# Exploring a minibinder's interface with an ATP-grasp domain protein

Our starting design is a 93-residue minibinder that leans two helices and their connecting loop against an ATP-grasp domain-containing protein from Hyphomicrobiales. Every structure here, and every verdict on binding, comes from computation rather than measurement.

Target sequence: MAQSDFVRYSGGMTQDQDIPNNVKRAVEKVLRDRLGPAGFSGADIRADRDVDGDPILLVDVNYNFVDRPISSKITFGLPTEVRKALISLGESRFPQIRHHFNEQQKIAS

Starting binder: SEEFTLERDGEEVTVSLSALVIAVRKALKTGKPAVVPARDSSGKPRALIIYPPEDEEEREDTLSYTLKELRKYLANALRNEEPPSVRIEVVDV

Folding the sequences together gives this model.
């Protein structure tokens, strides 16, 4: 075995882009608690960068509920609550939230 | 240089996002209204008065944003037509 020849660059394999499971669970809990009555069905959470190159958490929210248009007022304060949960876990990336209505709710578009 | 058009009381006014971000942060920091230049659809000068939130917890939470975060928050709210945490009033200059 060579003594120092096995230097591995595993850190350079984008470990910093992964999102810890506890972070994903915390975001999902906030979303379910606030958006459950509106038909929240789940979220897709990814590491991404904004136009300035700053790291963000891109949060795509999906819905099942079909009988009511979703009011912009239901999302009031939601990014702030998500950010507070993230900070409590040491996650500094800003949550950028996008809402995806199901096909039956498209009449509001 | 990004601009947004707001509708208030049947009037459309246009404001710079960068100027709005600065005014919102100033209102949050001071606890007092801040003013930002705008213009109406005919190009006439107007202004927006930005009132901080009355709820102290909401004010403190929003004040904790960095300037970059506040810009992202405001841009997302405006694109989605979601109400921001501040109240905005259009006035004559």
């Amino acid at each position: 075995m060579a003594q120092s020849d096995f230097v591995r660059y595993s850190g350079g394999m984008t470990q910093d882009q992964d999102i810890p499971n506890n972070v994903k669970r915390a975001v999902e809990k906030v979303l379910r608690d606030r958006l459950g009555p509106a038909g929240f069905s789940g979220a897709d959470i990814r590491a991404d960068r904004d136009v300035d190159g700053d790291p963000i958490l891109l949060v795509d929210v999906n819905y099942n509920f079909v009988d009511r248009p979703i009011s912009s007022k239901i999302t009031f304060g939601l990014p702030t609550e998500v950010r507070k949960a993230l900070i409590s876990l040491g996650e500094s990336r800003f949550p950028q939230i996008r809402h995806h209505f199901n096909e039956q709710q498209k009449i509001a578009s | 240089s990004e601009e947004f058009t707001l509708e208030r009381d049947g009037e459309e006014v246009t404001v710079s996002l960068s100027a709005l971000v600065i005014a919102v942060r100033k209102a949050l920091k001071t606890g007092k209204p801040a003013v930002v230049p705008a213009r109406d659809s005919s190009g006439k000068p107007r202004a927006l008065i930005i009132y901080p939130p009355e709820d102290e917890e909401e004010r403190e939470d929003t004040l904790s944003y960095t300037l970059k975060e506040l810009r992202k928050y405001l841009a997302n709210a405006l694109r989605n037509e979601e109400p921001p945490s501040v109240r905005i009033e259009v006035v004559d200059v």

From the binder's helix 2, E57 and D61 form salt bridges with target K84. Binder Y65, in the loop, and E69, in helix 3, lie against target R83 and F94, with E69 also pairing with the arginine's charge. Binder K68 reaches target D54, and K72 reaches both target D50 and D54.

Each variant is compared with the baseline, the best design up to that point.

## Variant 1: E69D and Y73Q

What happens when helix 3 gets a shorter acid and trades a ring for an amide?

Prediction: The pair is computed to be unfavorable. In the baseline, E69 bridges to target R83 and touches F94, while Y73 rests on target P79. The variant cannot be placed reliably. Lost reach or lost aromatic surface could be responsible.

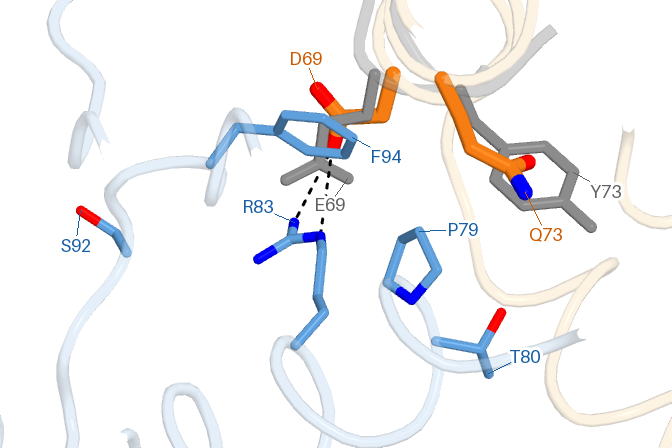
E69D and Y73Q near target P79, R83 and F94, with old side chains in gray, new ones in orange and target residues in blue. Throughout, dashed lines are the polar contacts of just the one model drawn; the text goes by what most predictions agree on, which may be fewer bonds.

## Variant 2: F4I

Does a branched aliphatic side chain suit the binder's first strand?

Prediction: This swap is expected to reduce affinity. F4 has no persistent contact with the target, yet the variant lacks a trustworthy binding position. The contacts do not explain this, though an effect on the binder's fold is possible.

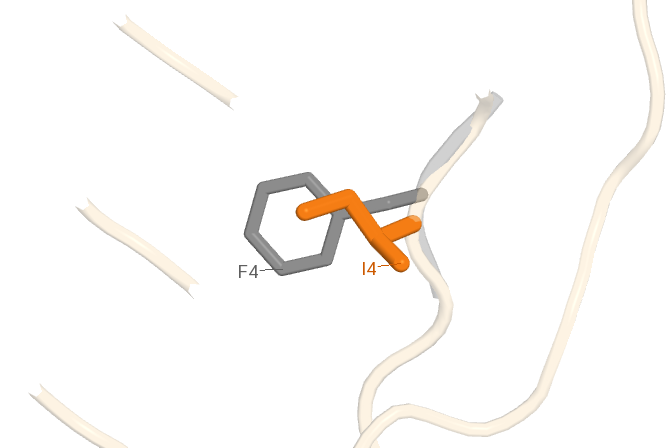
F4I, overlaid on the earlier pose, with no target residue near enough to draw.

## Variant 3: E58H and K72I

How does the binder fare with a charge removed from each interface helix?

Prediction: The modelled interface deteriorates. E58 only grazes target F76, whereas K72 pairs with target D50 and D54 and lies against F94. No dependable placement emerges. Isoleucine offers those acids no polar partner, but the histidine may share the blame.

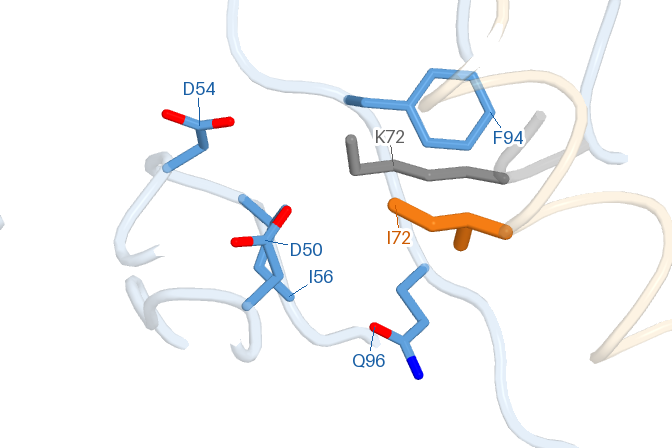
K72I beside target D50, D54 and F94.

## Variant 4: K72T

Can a small hydroxyl side chain stand in for this helix 3 lysine?

Prediction: The swap is predicted to be beneficial. Threonine gives up the salt bridges but hydrogen-bonds to target D50 and stays against F94. The binder also shifts: its D55 meets target F76, and its D61 leaves target K84 for G77 and a hydrogen bond to T80. A polar group may be enough here, or the gain may come from the new seating. K72T joins the baseline.

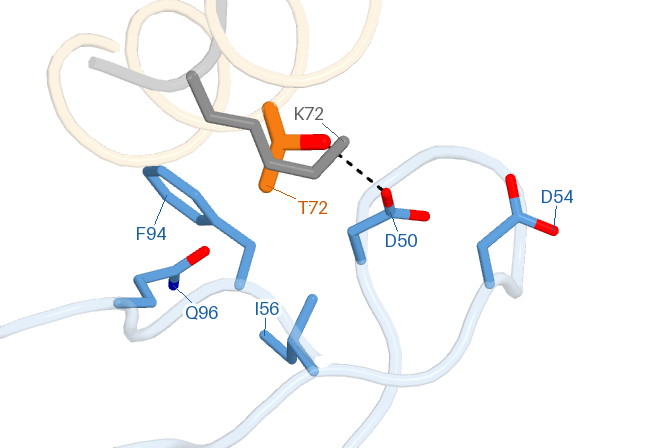
K72T among target D50, D54 and F94.

## Variant 5: S18A

What does removing a hydroxyl from helix 1 do?

Prediction: It is computed to be strongly unfavorable. S18 makes no lasting target contact, and with alanine the binder's position becomes uncertain. Nothing at the interface accounts for this.

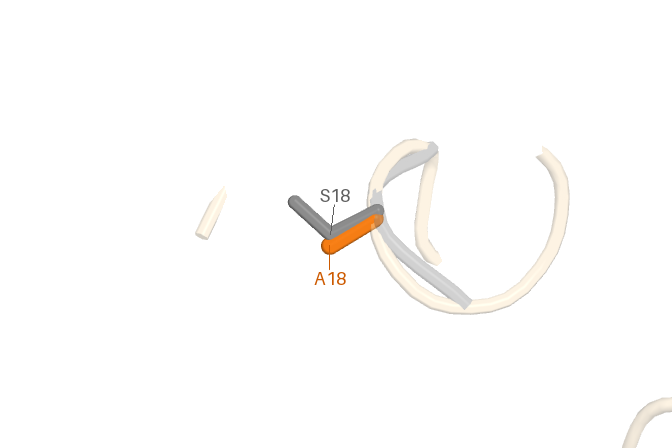
S18A, superimposed on the earlier pose, with no target residue close enough to show.

## Variant 6: D61E

Is there room for a longer acid in helix 2?

Prediction: The modelled interface deteriorates sharply. In this baseline, D61 hydrogen-bonds to target T80 and the backbone of G77. Glutamate yields no convincing arrangement, perhaps because its extra methylene overshoots these close partners.

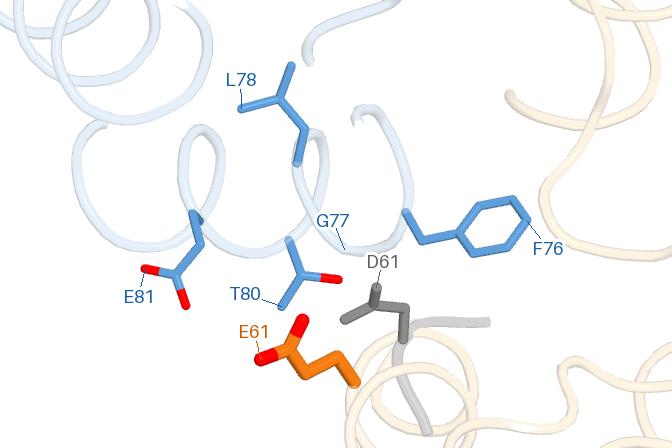
D61E near target F76, G77 and T80.

## Variant 7: Y65F and T72K

What if the loop tyrosine loses its hydroxyl and lysine returns to position 72?

Prediction: Together, the swaps are expected to enhance affinity. The ring at 65 stays against target R83 and F94 while moving from P79 to T80. K72 trades threonine's hydrogen bond for salt bridges to target D50 and D54. The binder shifts again, so that its E57 pairs with target K84 and its E58 hydrogen-bonds to T80.

Lysine's merit may depend on the surrounding pose, but neither swap can be credited separately. Both are carried forward.

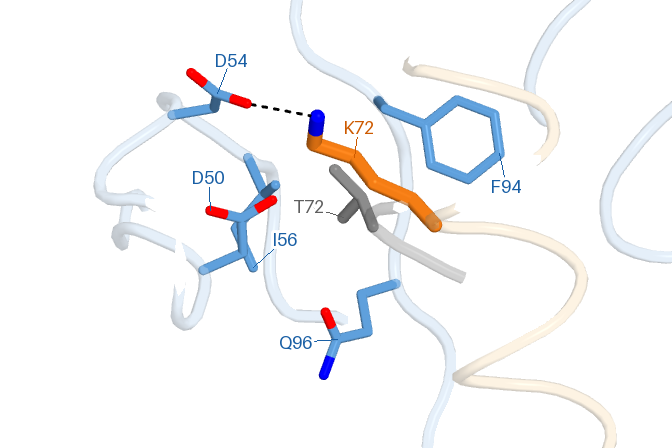
T72K alongside target D50, D54, I56 and F94.

## Variant 8: D61E

How does glutamate at 61 behave in this new pose?

Prediction: The swap is predicted to be highly deleterious. D61 now lies against target T80 and forms a salt bridge with K84. Glutamate keeps the charge, yet the binder finds no reliable position, which points to side-chain length.

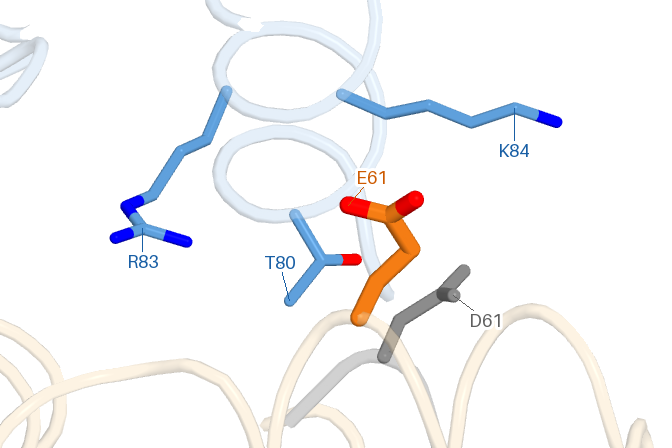
D61E next to target T80, R83 and K84.

## Variant 9: T62L

What does a larger, nonpolar side chain do at this spot in helix 2?

Prediction: The modelled interface improves. Threonine only brushes target T80, while leucine settles against it, plausibly covering its methyl group. That seems to outweigh the contacts lost between binder E58 and target F76, and between binder K72 and target I56. L62 enters the baseline.

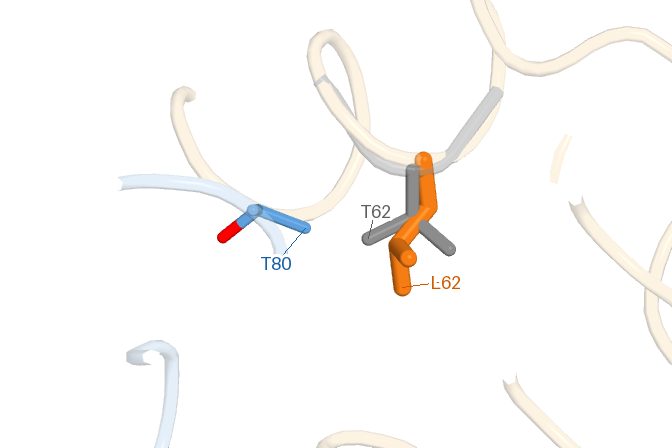
T62L beside target T80.

## Variant 10: N76F

How does an aromatic ring fare further along helix 3?

Prediction: It is expected to reduce affinity substantially. N76 touches target Q96, and phenylalanine extends this to L58, I97 and R98. Meanwhile, binder E57 loses its salt bridge to target K84, and binder E58 loses its hydrogen bond to T80. The ring may win local contact by pulling helix 2 out of place.

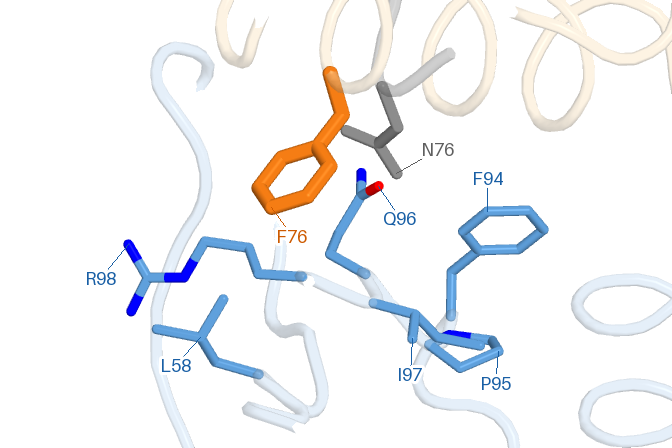
N76F with target L58, Q96, I97 and R98.

## Variant 11: K68R and E69D

What follows when two neighbors in helix 3 change shape but keep their charges?

Prediction: The combination is computed to be very unfavorable. Position 68 still bridges to target D54, and position 69 still bridges to target R83 and touches F94. With the partners unchanged, the contacts leave the drop unexplained.

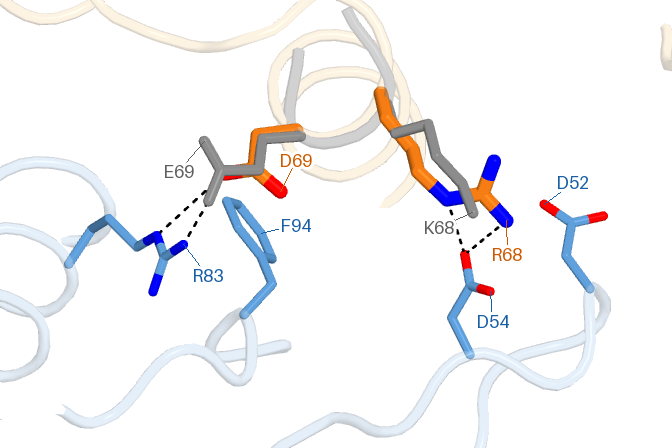
K68R and E69D near target D52, D54, R83 and F94.

## Variant 12: D61E

Does having leucine next door change the response to glutamate at 61?

Prediction: A large loss of affinity is again expected. This time E61 keeps aspartate's salt bridge to target K84 and even adds a hydrogen bond to T80. These contacts do not explain the loss, but the longer side chain has now fared badly in three backgrounds.

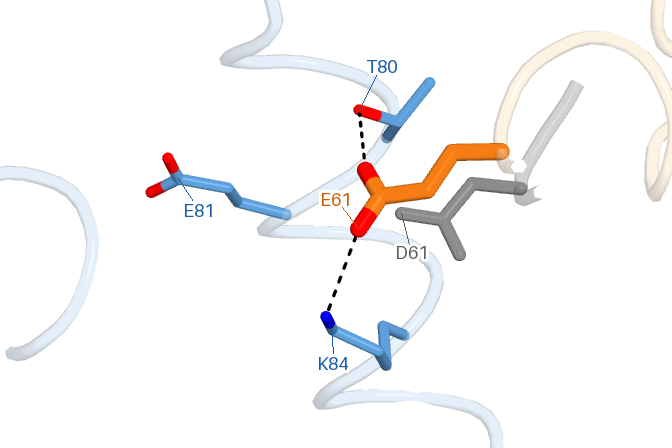
D61E with target T80, E81 and K84.

## Variant 13: S64L and E69M

Can hydrophobic side chains replace the polar partners of target R83?

Prediction: The pair is predicted to be strongly deleterious. Binder S64 hydrogen-bonds to that arginine and E69 forms a salt bridge with it. Leucine and methionine cannot reproduce those interactions, which may be why no credible complex forms.

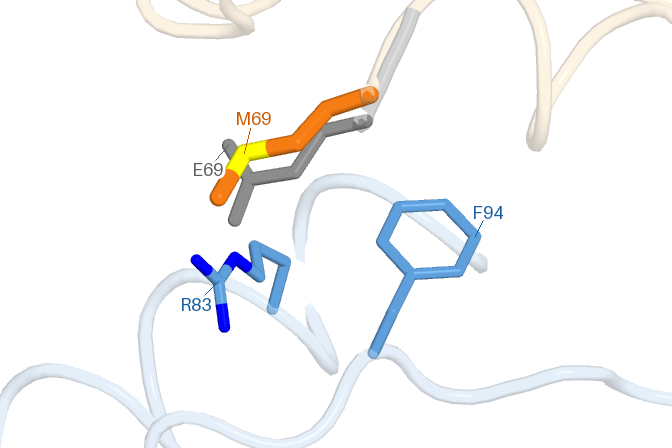
E69M beside target R83 and F94.

## Variant 14: D61N and K68R

What comes of pairing a neutral amide at 61 with arginine at 68?

Prediction: This pairing is computed to be favorable. N61 stays against target T80 but drops the salt bridge to K84, which binder E57 still engages. R68 keeps the bridge to target D54, and binder E82 gains a hydrogen bond to target H99. Both swaps are adopted, though their contributions cannot be separated.

Position 61 apparently needs compactness more than charge. Arginine's presence here also casts suspicion on E69D in variant 11, although the background differs.

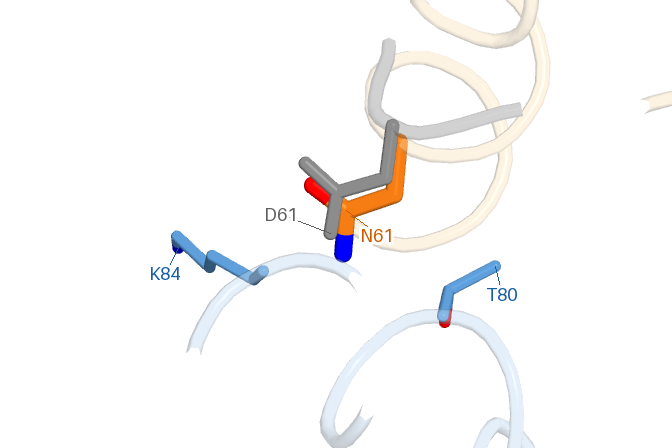
D61N near target T80 and K84.

## Variant 15: E58Y and E81N

What if glutamates in helix 2 and a later loop become tyrosine and asparagine?

Prediction: The modelled interface deteriorates markedly. Tyrosine touches target F76 and G77 but lacks E58's hydrogen bond to T80. Asparagine loses E81's hold on target Q96 and R98. The binder's links from E57 to target K84, L62 to T80 and E82 to H99 also vanish. A new bridge from binder R71 to target D52 seems too little compensation.

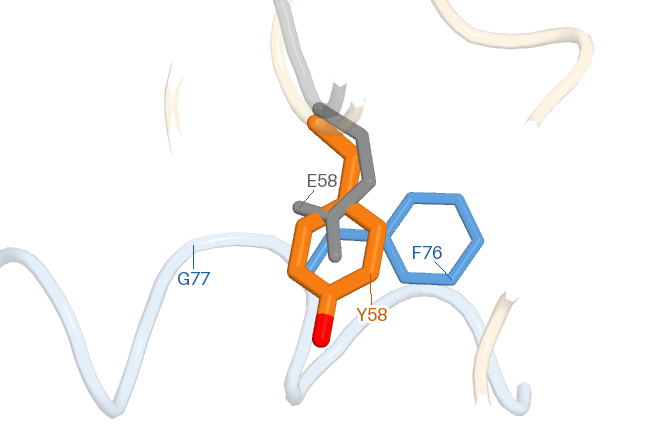
E58Y by target F76 and G77, with the old binder overlaid on the new pose.

## Variant 16: F65I

Can isoleucine do the job of the loop's aromatic ring?

Prediction: The swap is predicted to be severely deleterious. F65 spans target T80, R83 and F94, whereas isoleucine only skims R83. Tyrosine also reached R83 and F94, so a broad, flat ring is probably what fits this surface.

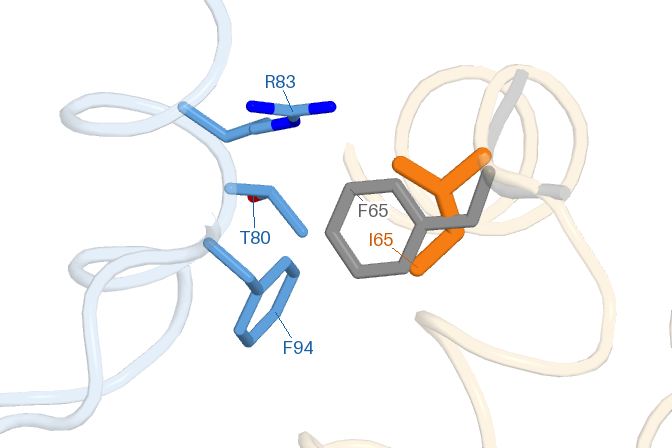
F65I facing target T80, R83 and F94.

## Variant 17: E69P and N76Q

How does helix 3 respond to a proline and a longer amide?

Prediction: Affinity is expected to fall steeply. In the baseline, E69 engages target R83 and F94, and N76 touches target Q96. The variant has no reliable placement. Proline removes the charge and can distort a helix, though glutamine's length may also matter.

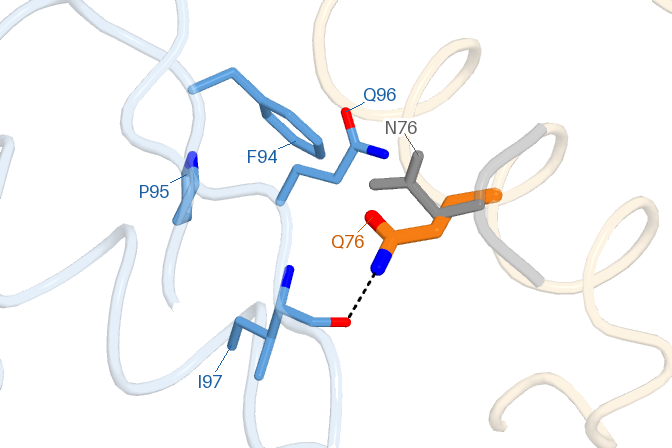
N76Q near target F94, P95, Q96 and I97.

## What this target wants from a binder

The best design is variant 14, which carries D61N, T62L, Y65F and K68R. Its interface is modelled with confidence and is predicted to be much better than the starting one.

Final binder: SEEFTLERDGEEVTVSLSALVIAVRKALKTGKPAVVPARDSSGKPRALIIYPPEDEEERENLLSFTLRELRKYLANALRNEEPPSVRIEVVDV

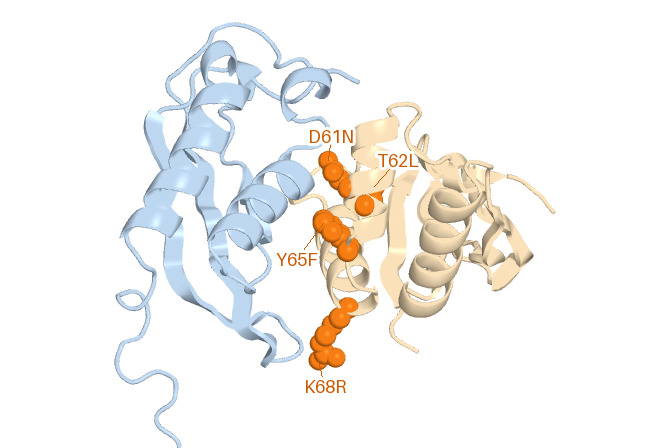
The final complex, with the target in pale blue, the binder in pale orange and the changed side chains as orange spheres.

The predictions favor an aromatic ring at binder position 65, lying across target T80, R83 and F94. Beside it, leucine at 62 and a compact asparagine or aspartate at 61 suit target T80.

Around this center, they favor complementary charges: binder E57 for target K84, E69 for target R83, arginine or lysine at 68 for target D54, and lysine at 72 for target D50 and D54. Threonine also serves at 72 in a shifted pose. Binder E58, Y73 and E81 look worth keeping for target T80, P79 and Q96 respectively, although, like E69, they are only ever changed in pairs.

The predictions argue against glutamate at 61, isoleucine at 65, phenylalanine at 76 and stripping target R83 of its polar partners. They also favor leaving binder F4 and S18 alone, even though neither steadily touches the target.